Scientist: An arginine on a target helix meets several nanobody side chains at once. The target is a CopG-like ribbon-helix-helix domain-containing protein: MPKNVTLQLPEELYEHLKQAAAALQQPVETVLVQVVQAGLPPAVEDLPPEQRDDFEIMARLSDCELWKIAHSSLSKAKQRQLSSLLNKNQLGNLTESEHRKLESLRQEVSLITLRKAHAYALLKWRNQRIPTLDELCQE

The starting nanobody, numbered sequentially, is: QVQLQESGGGLVQAGGSLRLSCAVSGITVSKAIVYWYRQAPGKQRELVAIILDNGGTLYADSAKGRFTISRDNTKNTVYLQMDNLKPEDTAVYYCNALYEEDQYWGQGTQVTVSS

Folding the sequences together gives this model.
Amino acid sequence: MPKNVTLQLPEELYEHLKQAAAALQQPVETVLVQVVQAGLPPAVEDLPPEQRDDFEIMARLSDCELWKIAHSSLSKAKQRQLSSLLNKNQLGNLTESEHRKLESLRQEVSLITLRKAHAYALLKWRNQRIPTLDELCQE
Amino acid sequence: QVQLQESGGGLVQAGGSLRLSCAVSGITVSKAIVYWYRQAPGKQRELVAIILDNGGTLYADSAKGRFTISRDNTKNTVYLQMDNLKPEDTAVYYCNALYEEDQYWGQGTQVTVSS
Repeated sequence: MPKNVTLQLPEELYEHLKQAAAALQQPVETVLVQVVQAGLPPAVEDLPPEQRDDFEIMARLSDCELWKIAHSSLSKAKQRQLSSLLNKNQLGNLTESEHRKLESLRQEVSLITLRKAHAYALLKWRNQRIPTLDELCQE
Repeated sequence: QVQLQESGGGLVQAGGSLRLSCAVSGITVSKAIVYWYRQAPGKQRELVAIILDNGGTLYADSAKGRFTISRDNTKNTVYLQMDNLKPEDTAVYYCNALYEEDQYWGQGTQVTVSS
């Protein structure tokens, strides 16, 4: 359901919007909505329900915790196990228990990938850039 | 080697309680961010609770008011106290630790809540 909002814009900002709208041949109101959408944090509403709480909680984390998530990966031991199982799968040599383990590892990788991507997006949105560890985390 | 071992699962009646443990070896749990996830049949893993390295805690909406995550640094163990359990809490529960640049997962413990 659309909501109406009335606001006063600084004259310089309004003139920039008018120039952009004219260049795009769109109403000023349309360009304004596009700019607001681009400036908002990543939305979670498009995710499966199982993922939404994780991402909503992630939005409450400090930049330090987000940085740790963004720079994390599957452990090296699990990466080696995954590579071995993928090679066996290509050769057609997997047992039933190895198929189940491969599927579990694929789910772990998928979750890590999504969490990293979201943490990077949040860090970029909060800071206009990705901060370094030294800027965020103190021992 | 880093190991995370979940325990404390089992069969429990609706309204009952369980305490899950995630015993951690190979890393210092007080320097990790530790998550509890769960996975019900036919669903993807979903977050239940987080305990941060500074001790702060956060909960998914489904867990608020019923579940409590905690940490015992002397035993290098993270707990999930689950109270007022419901059949929809039935799942395999996994702990996950983010320590330095690596994430580690346990093998999971089954929780089954009967009506």

What surrounds that arginine?

Colleague: Target R115 hydrogen-bonds to binder Y35, Y37, N96 and Q103. Below, replaced residues are the binder's and their contact partners the target's. All structures and binding effects here are predicted, not measured.

Scientist: What about L58->G/E100->R/E101->Y/Q103->D?

Colleague: L58 in CDR2 rests on I57. In CDR3, E100 has no stable partner, E101 pairs backbones with S73, and Q103 hydrogen-bonds to S72 and R115. The candidate underperforms in silico. It has no reliable pose, so lost packing or hydrogen bonding is only a possible cause.

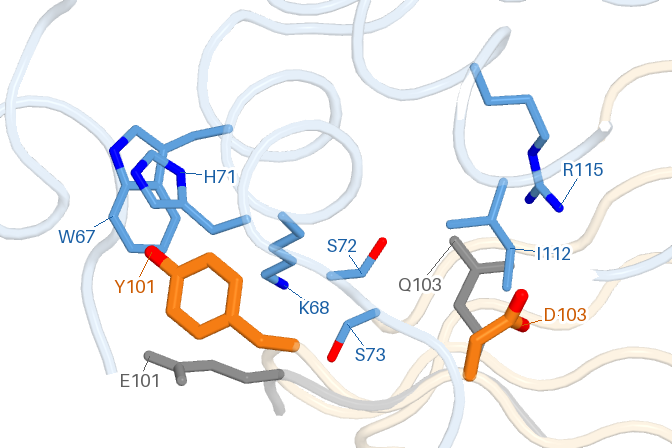
E101->Y/Q103->D overlaid on the earlier pose, with old side chains gray, new ones orange and target residues, including S73 and R115, blue. Throughout, dashed lines are the polar contacts of just the one model drawn; only those that persist from model to model count as bonds in the text.

Scientist: And Y59->T/N96->D?

Colleague: Y59 in CDR2 grazes I57 and R60, while N96 in CDR3 bonds to R115. This is predicted to weaken binding, and placement is uncertain. An acid near the arginine apparently guarantees nothing.

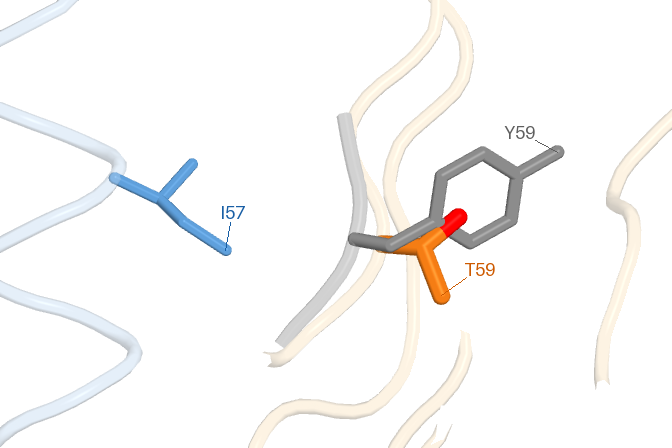
Y59->T on the earlier pose, beside target I57.

Scientist: How does I33->F/L52->I fare?

Colleague: I33 in CDR1 touches E65, and L52 in CDR2 touches L61 and E65. The pair is expected to reduce affinity. No dependable structure emerges, though extra bulk or shifted branching might fit poorly.

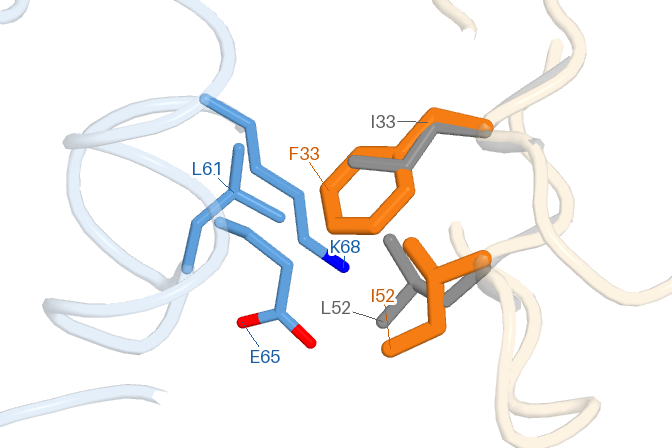
L52->I/I33->F on the earlier pose, near target L61, E65 and K68.

Scientist: What of D53->G/Y59->H?

Colleague: Binder D53 in CDR2 salt-bridges K68 but sits near the like-charged E65, and Y59 brushes I57 and R60. Predicted binding is about unchanged, so the start stays. G53 has no lasting contact, H59 grazes I57, and binder R45 loses its bridge to target E108. Removing attraction and repulsion together may roughly cancel.

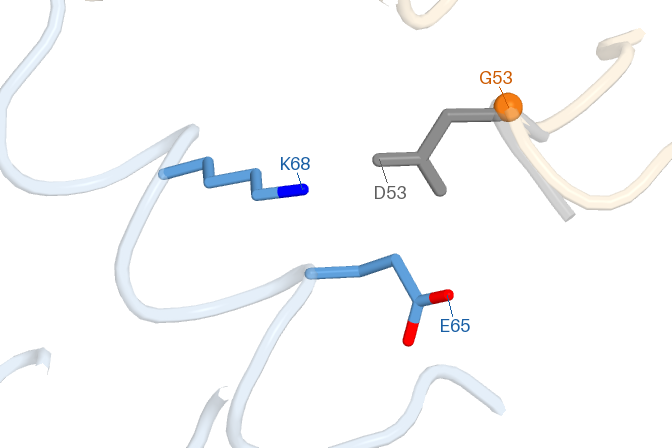
D53->G with target E65 and K68.

Scientist: And L58->W/N96->G?

Colleague: L58 lies against I57, and N96 bonds to R115. The result is a predicted loss, without a trustworthy pose. Glycine cannot supply a side-chain hydrogen bond, and tryptophan may crowd its neighbors.

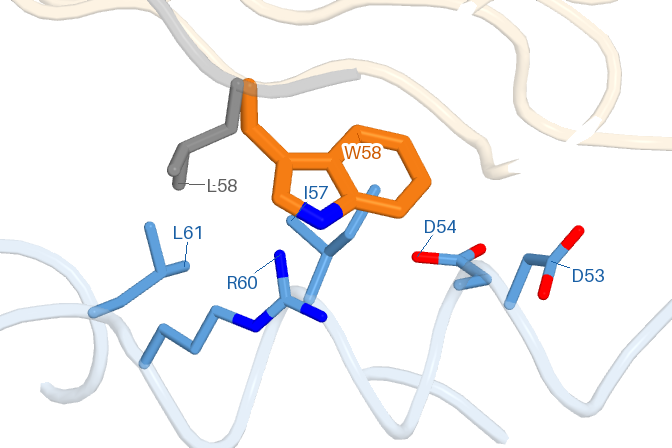
L58->W on the earlier pose, near target I57, R60 and L61.

Scientist: What about N54->D/Y99->R/E101->R/Q103->N?

Colleague: N54 in CDR2 skims E65, Y99 in CDR3 lacks a steady partner, E101 bonds to S73, and Q103 links S72 and R115. This underperforms in silico. Its geometry is unresolved, but asparagine may be too short to make that link.

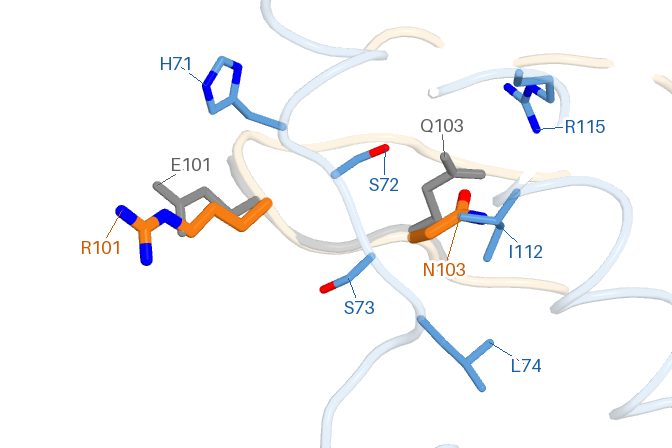
Q103->N/E101->R on the earlier pose, near target S72, S73 and R115.

Scientist: And E101->Y/Y104->D?

Colleague: E101 bonds to S73 through its backbone, and Y104 in CDR3 leans on S75. This is predicted to strengthen binding and becomes the best design so far. Y101 keeps the backbone pairing and nestles against W67, K68 and H71, while D104 hydrogen-bonds to S75. Binder W105 gains a backbone bond to K78, though binder Q44 and R45 each lose a polar contact. The ring probably covers target surface that glutamate leaves unused, but either replacement could contribute.

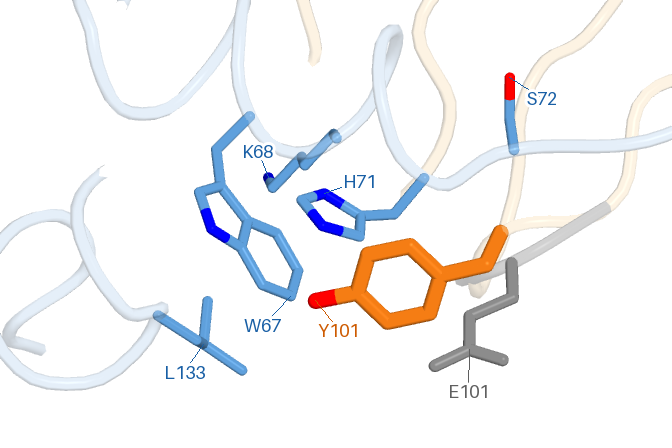
E101->Y with target W67, K68 and H71.

Scientist: From there, Y35->Q/D102->N?

Colleague: Y35 in CDR1 lies against R115, and D102 in CDR3 against S75. The predicted loss is large, with no settled pose. Removing an aromatic ring from beside the arginine's flat, charged group may be costly.

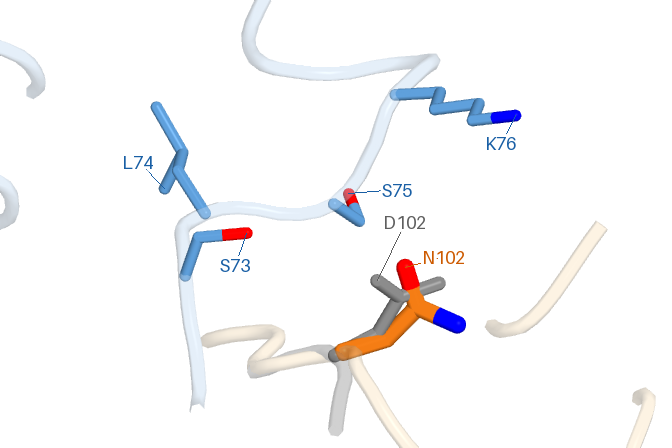
D102->N on the earlier pose, near target S73 and S75.

Scientist: What does N54->S/Q103->E do?

Colleague: N54 grazes E65. Q103 bonds to S72 and R115, touches I112, and pairs backbones with S73 and S75. The candidate is expected to enhance affinity, and both replacements carry forward. S54 still only grazes E65, whereas E103 keeps glutamine's partners and salt-bridges R115. Binder Y35 also regains a hydrogen bond to R115. Adding charge at the same reach is the likely benefit.

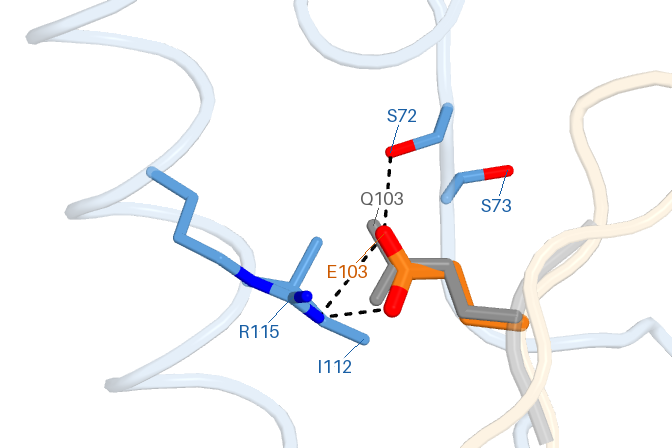
Q103->E with target S72, I112 and R115.

Scientist: And I50->V/D104->T?

Colleague: I50 in CDR2 presses on I57, and D104 bonds to S75. This is predicted to weaken binding sharply. V50 scarcely reaches I57, and T104 holds no stable contact, so looser hydrophobic packing and the missing bond could both matter.

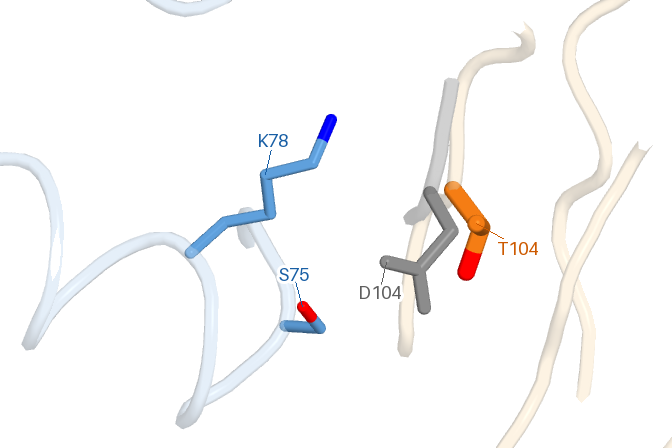
D104->T with target S75 and K78.

Scientist: How about D53->Y/E103->D?

Colleague: Binder D53 bridges to K68, while E103 holds S72 and R115. This underperforms in silico. Y53 trades its salt bridge for packing against E65 and K68. D103 keeps the R115 bridge but loses S72, suggesting that reach matters alongside charge.

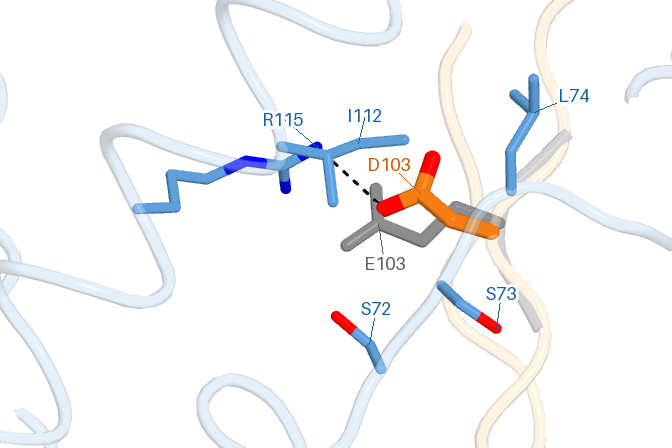
E103->D with target S72, I112 and R115.

Scientist: And E103->M/D104->K?

Colleague: E103 engages S72 and R115, and D104 engages S75. Affinity is expected to fall steeply. The new contacts are uncertain, but removing two acids and adding lysine near target R115 and K78 probably spoils the charge match.

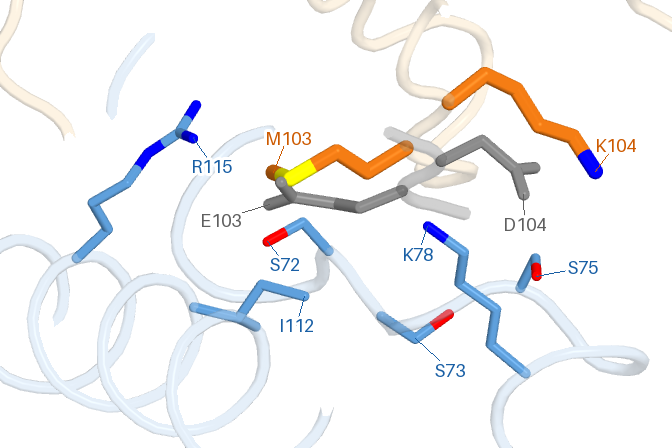
E103->M/D104->K with target S75, K78 and R115.

Scientist: What of Y35->E/L58->P?

Colleague: Y35 both rests on and bonds to R115, and L58 touches I57. This brings a large predicted loss and no clear pose. Charge may not substitute for the ring, or proline may distort the backbone.

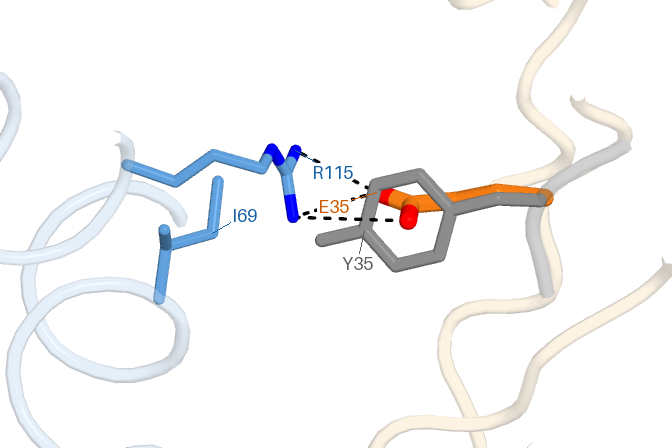
Y35->E with target I69 and R115.

Scientist: And D53->G/Y101->K/D102->T/D104->N?

Colleague: Binder D53 bridges to K68, Y101 covers W67, K68 and H71, and D102 and D104 meet S75. The candidate greatly underperforms in silico and cannot be placed reliably. Lysine beside target K68 plausibly exchanges aromatic packing for repulsion.

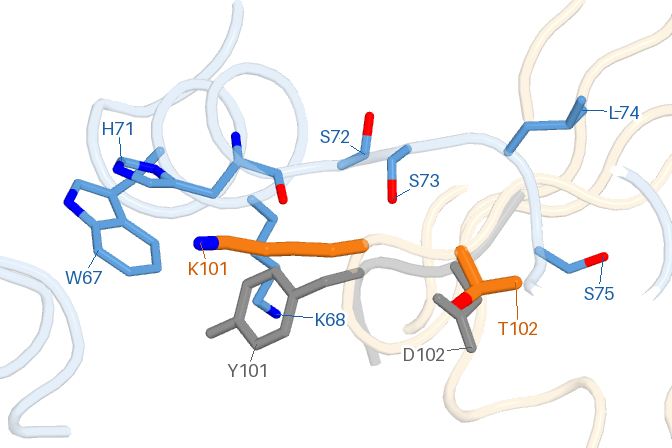
Y101->K/D102->T on the earlier pose, near target W67, K68 and S75.

Scientist: What about I50->V/S54->V?

Colleague: I50 sits against I57, and S54 brushes E65. Binding is predicted to weaken greatly, with no dependable pose. Two large losses now share V50, which casts suspicion on it without isolating it.

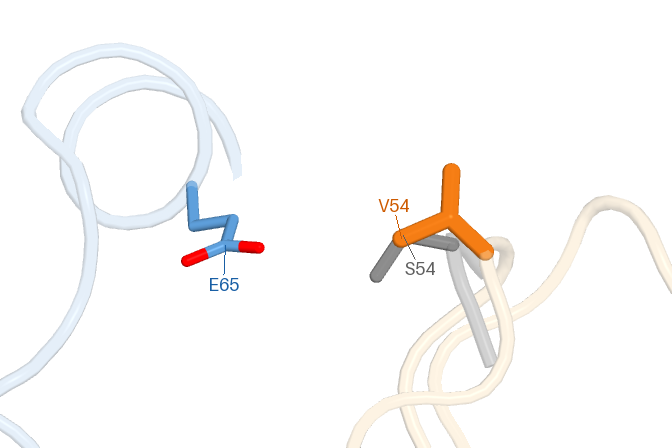
S54->V on the earlier pose, beside target E65.

Scientist: And D53->E/G56->R/Y99->H/D102->S?

Colleague: Binder D53 bridges to K68 near E65, G56 in CDR2 and Y99 lack steady partners, and D102 touches S75. This outperforms in silico and becomes the best design so far. E53 keeps the bridge without the close approach to E65, and R56 hydrogen-bonds to the backbone of R60. H99 stays unengaged, and S102 skims S73 and S75. The longer CDR2 side chains seem the likeliest contributors.

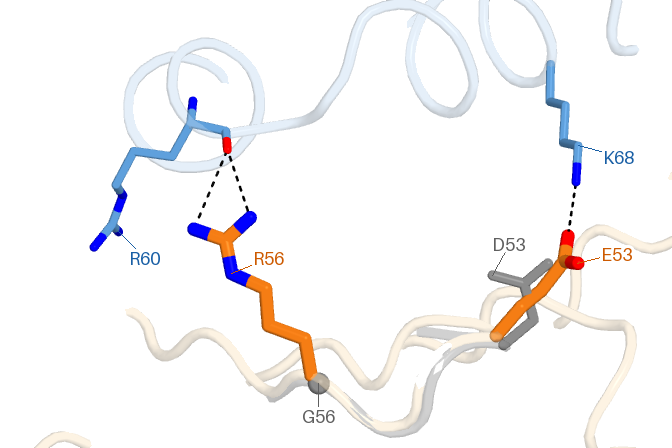
D53->E/G56->R with target R60 and K68.

Scientist: From that design, Y101->R/E103->Q?

Colleague: Y101 lies against W67, K68 and H71, and E103 salt-bridges R115. This is expected to reduce affinity. R101 loses the K68 packing, and Q103 keeps hydrogen bonds but no salt bridge. Those losses apparently outweigh binder R45 regaining its bridge to E108.

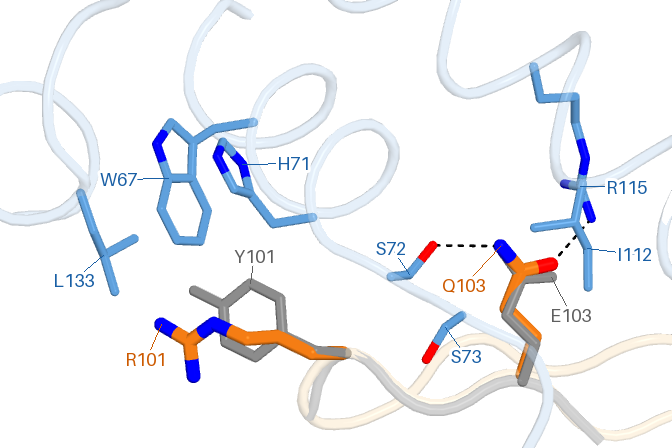
E103->Q/Y101->R with target W67, H71 and R115.

Scientist: And Y35->E/L52->H/N96->Y/E103->N?

Colleague: Y35, N96 and E103 all engage R115, while L52 touches L61 and E65. The predicted loss is large. No reliable pose results, but changing three of the arginine's partners probably disrupts its surroundings.

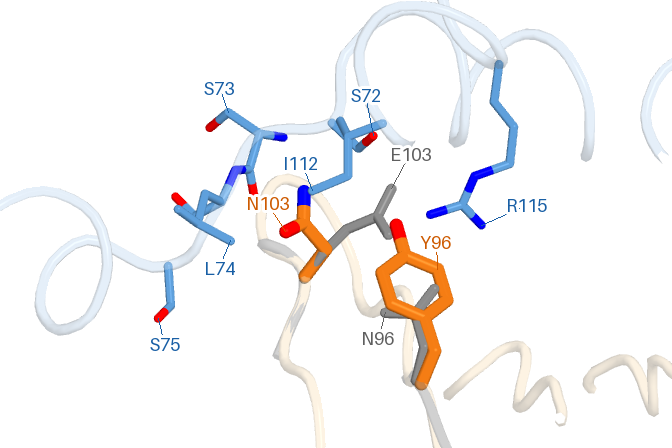
E103->N/N96->Y on the earlier pose, near target S72, I112 and R115.

Scientist: Which design is best overall?

Colleague: The one carrying D53->E/N54->S/G56->R/Y99->H/E101->Y/D102->S/Q103->E/Y104->D. It far outperforms the start in silico, and its modelled interface is moderately confident. Its sequence is: QVQLQESGGGLVQAGGSLRLSCAVSGITVSKAIVYWYRQAPGKQRELVAIILESGRTLYADSAKGRFTISRDNTKNTVYLQMDNLKPEDTAVYYCNALHEYSEDWGQGTQVTVSS

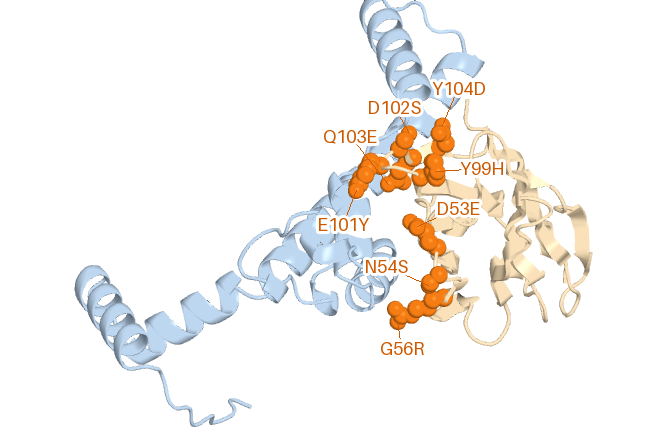
The final complex, with the target pale blue, the binder pale orange and side chains differing from the start as orange spheres.

Scientist: So what does this target want?

Colleague: The predictions favor surrounding target R115 with binder Y35, N96 and E103, an acid long enough to reach S72 too. They favor CDR3 backbone pairing with S73 and S75, tyrosine at 101 against W67, K68 and H71, and aspartate at 104 for S75. In CDR2, E53 suits K68, and R56 reaches the R60 backbone. Hydrophobic binder residues L47, I50, L52 and L58 cover target I57 and L61, while framework Y37 and W105 cover L111.

They disfavor shortening 50 or 103, removing the rings at 35 or 101, and losing the acids at 103 or 104. Every candidate combines replacements, so each single-position preference remains an inference.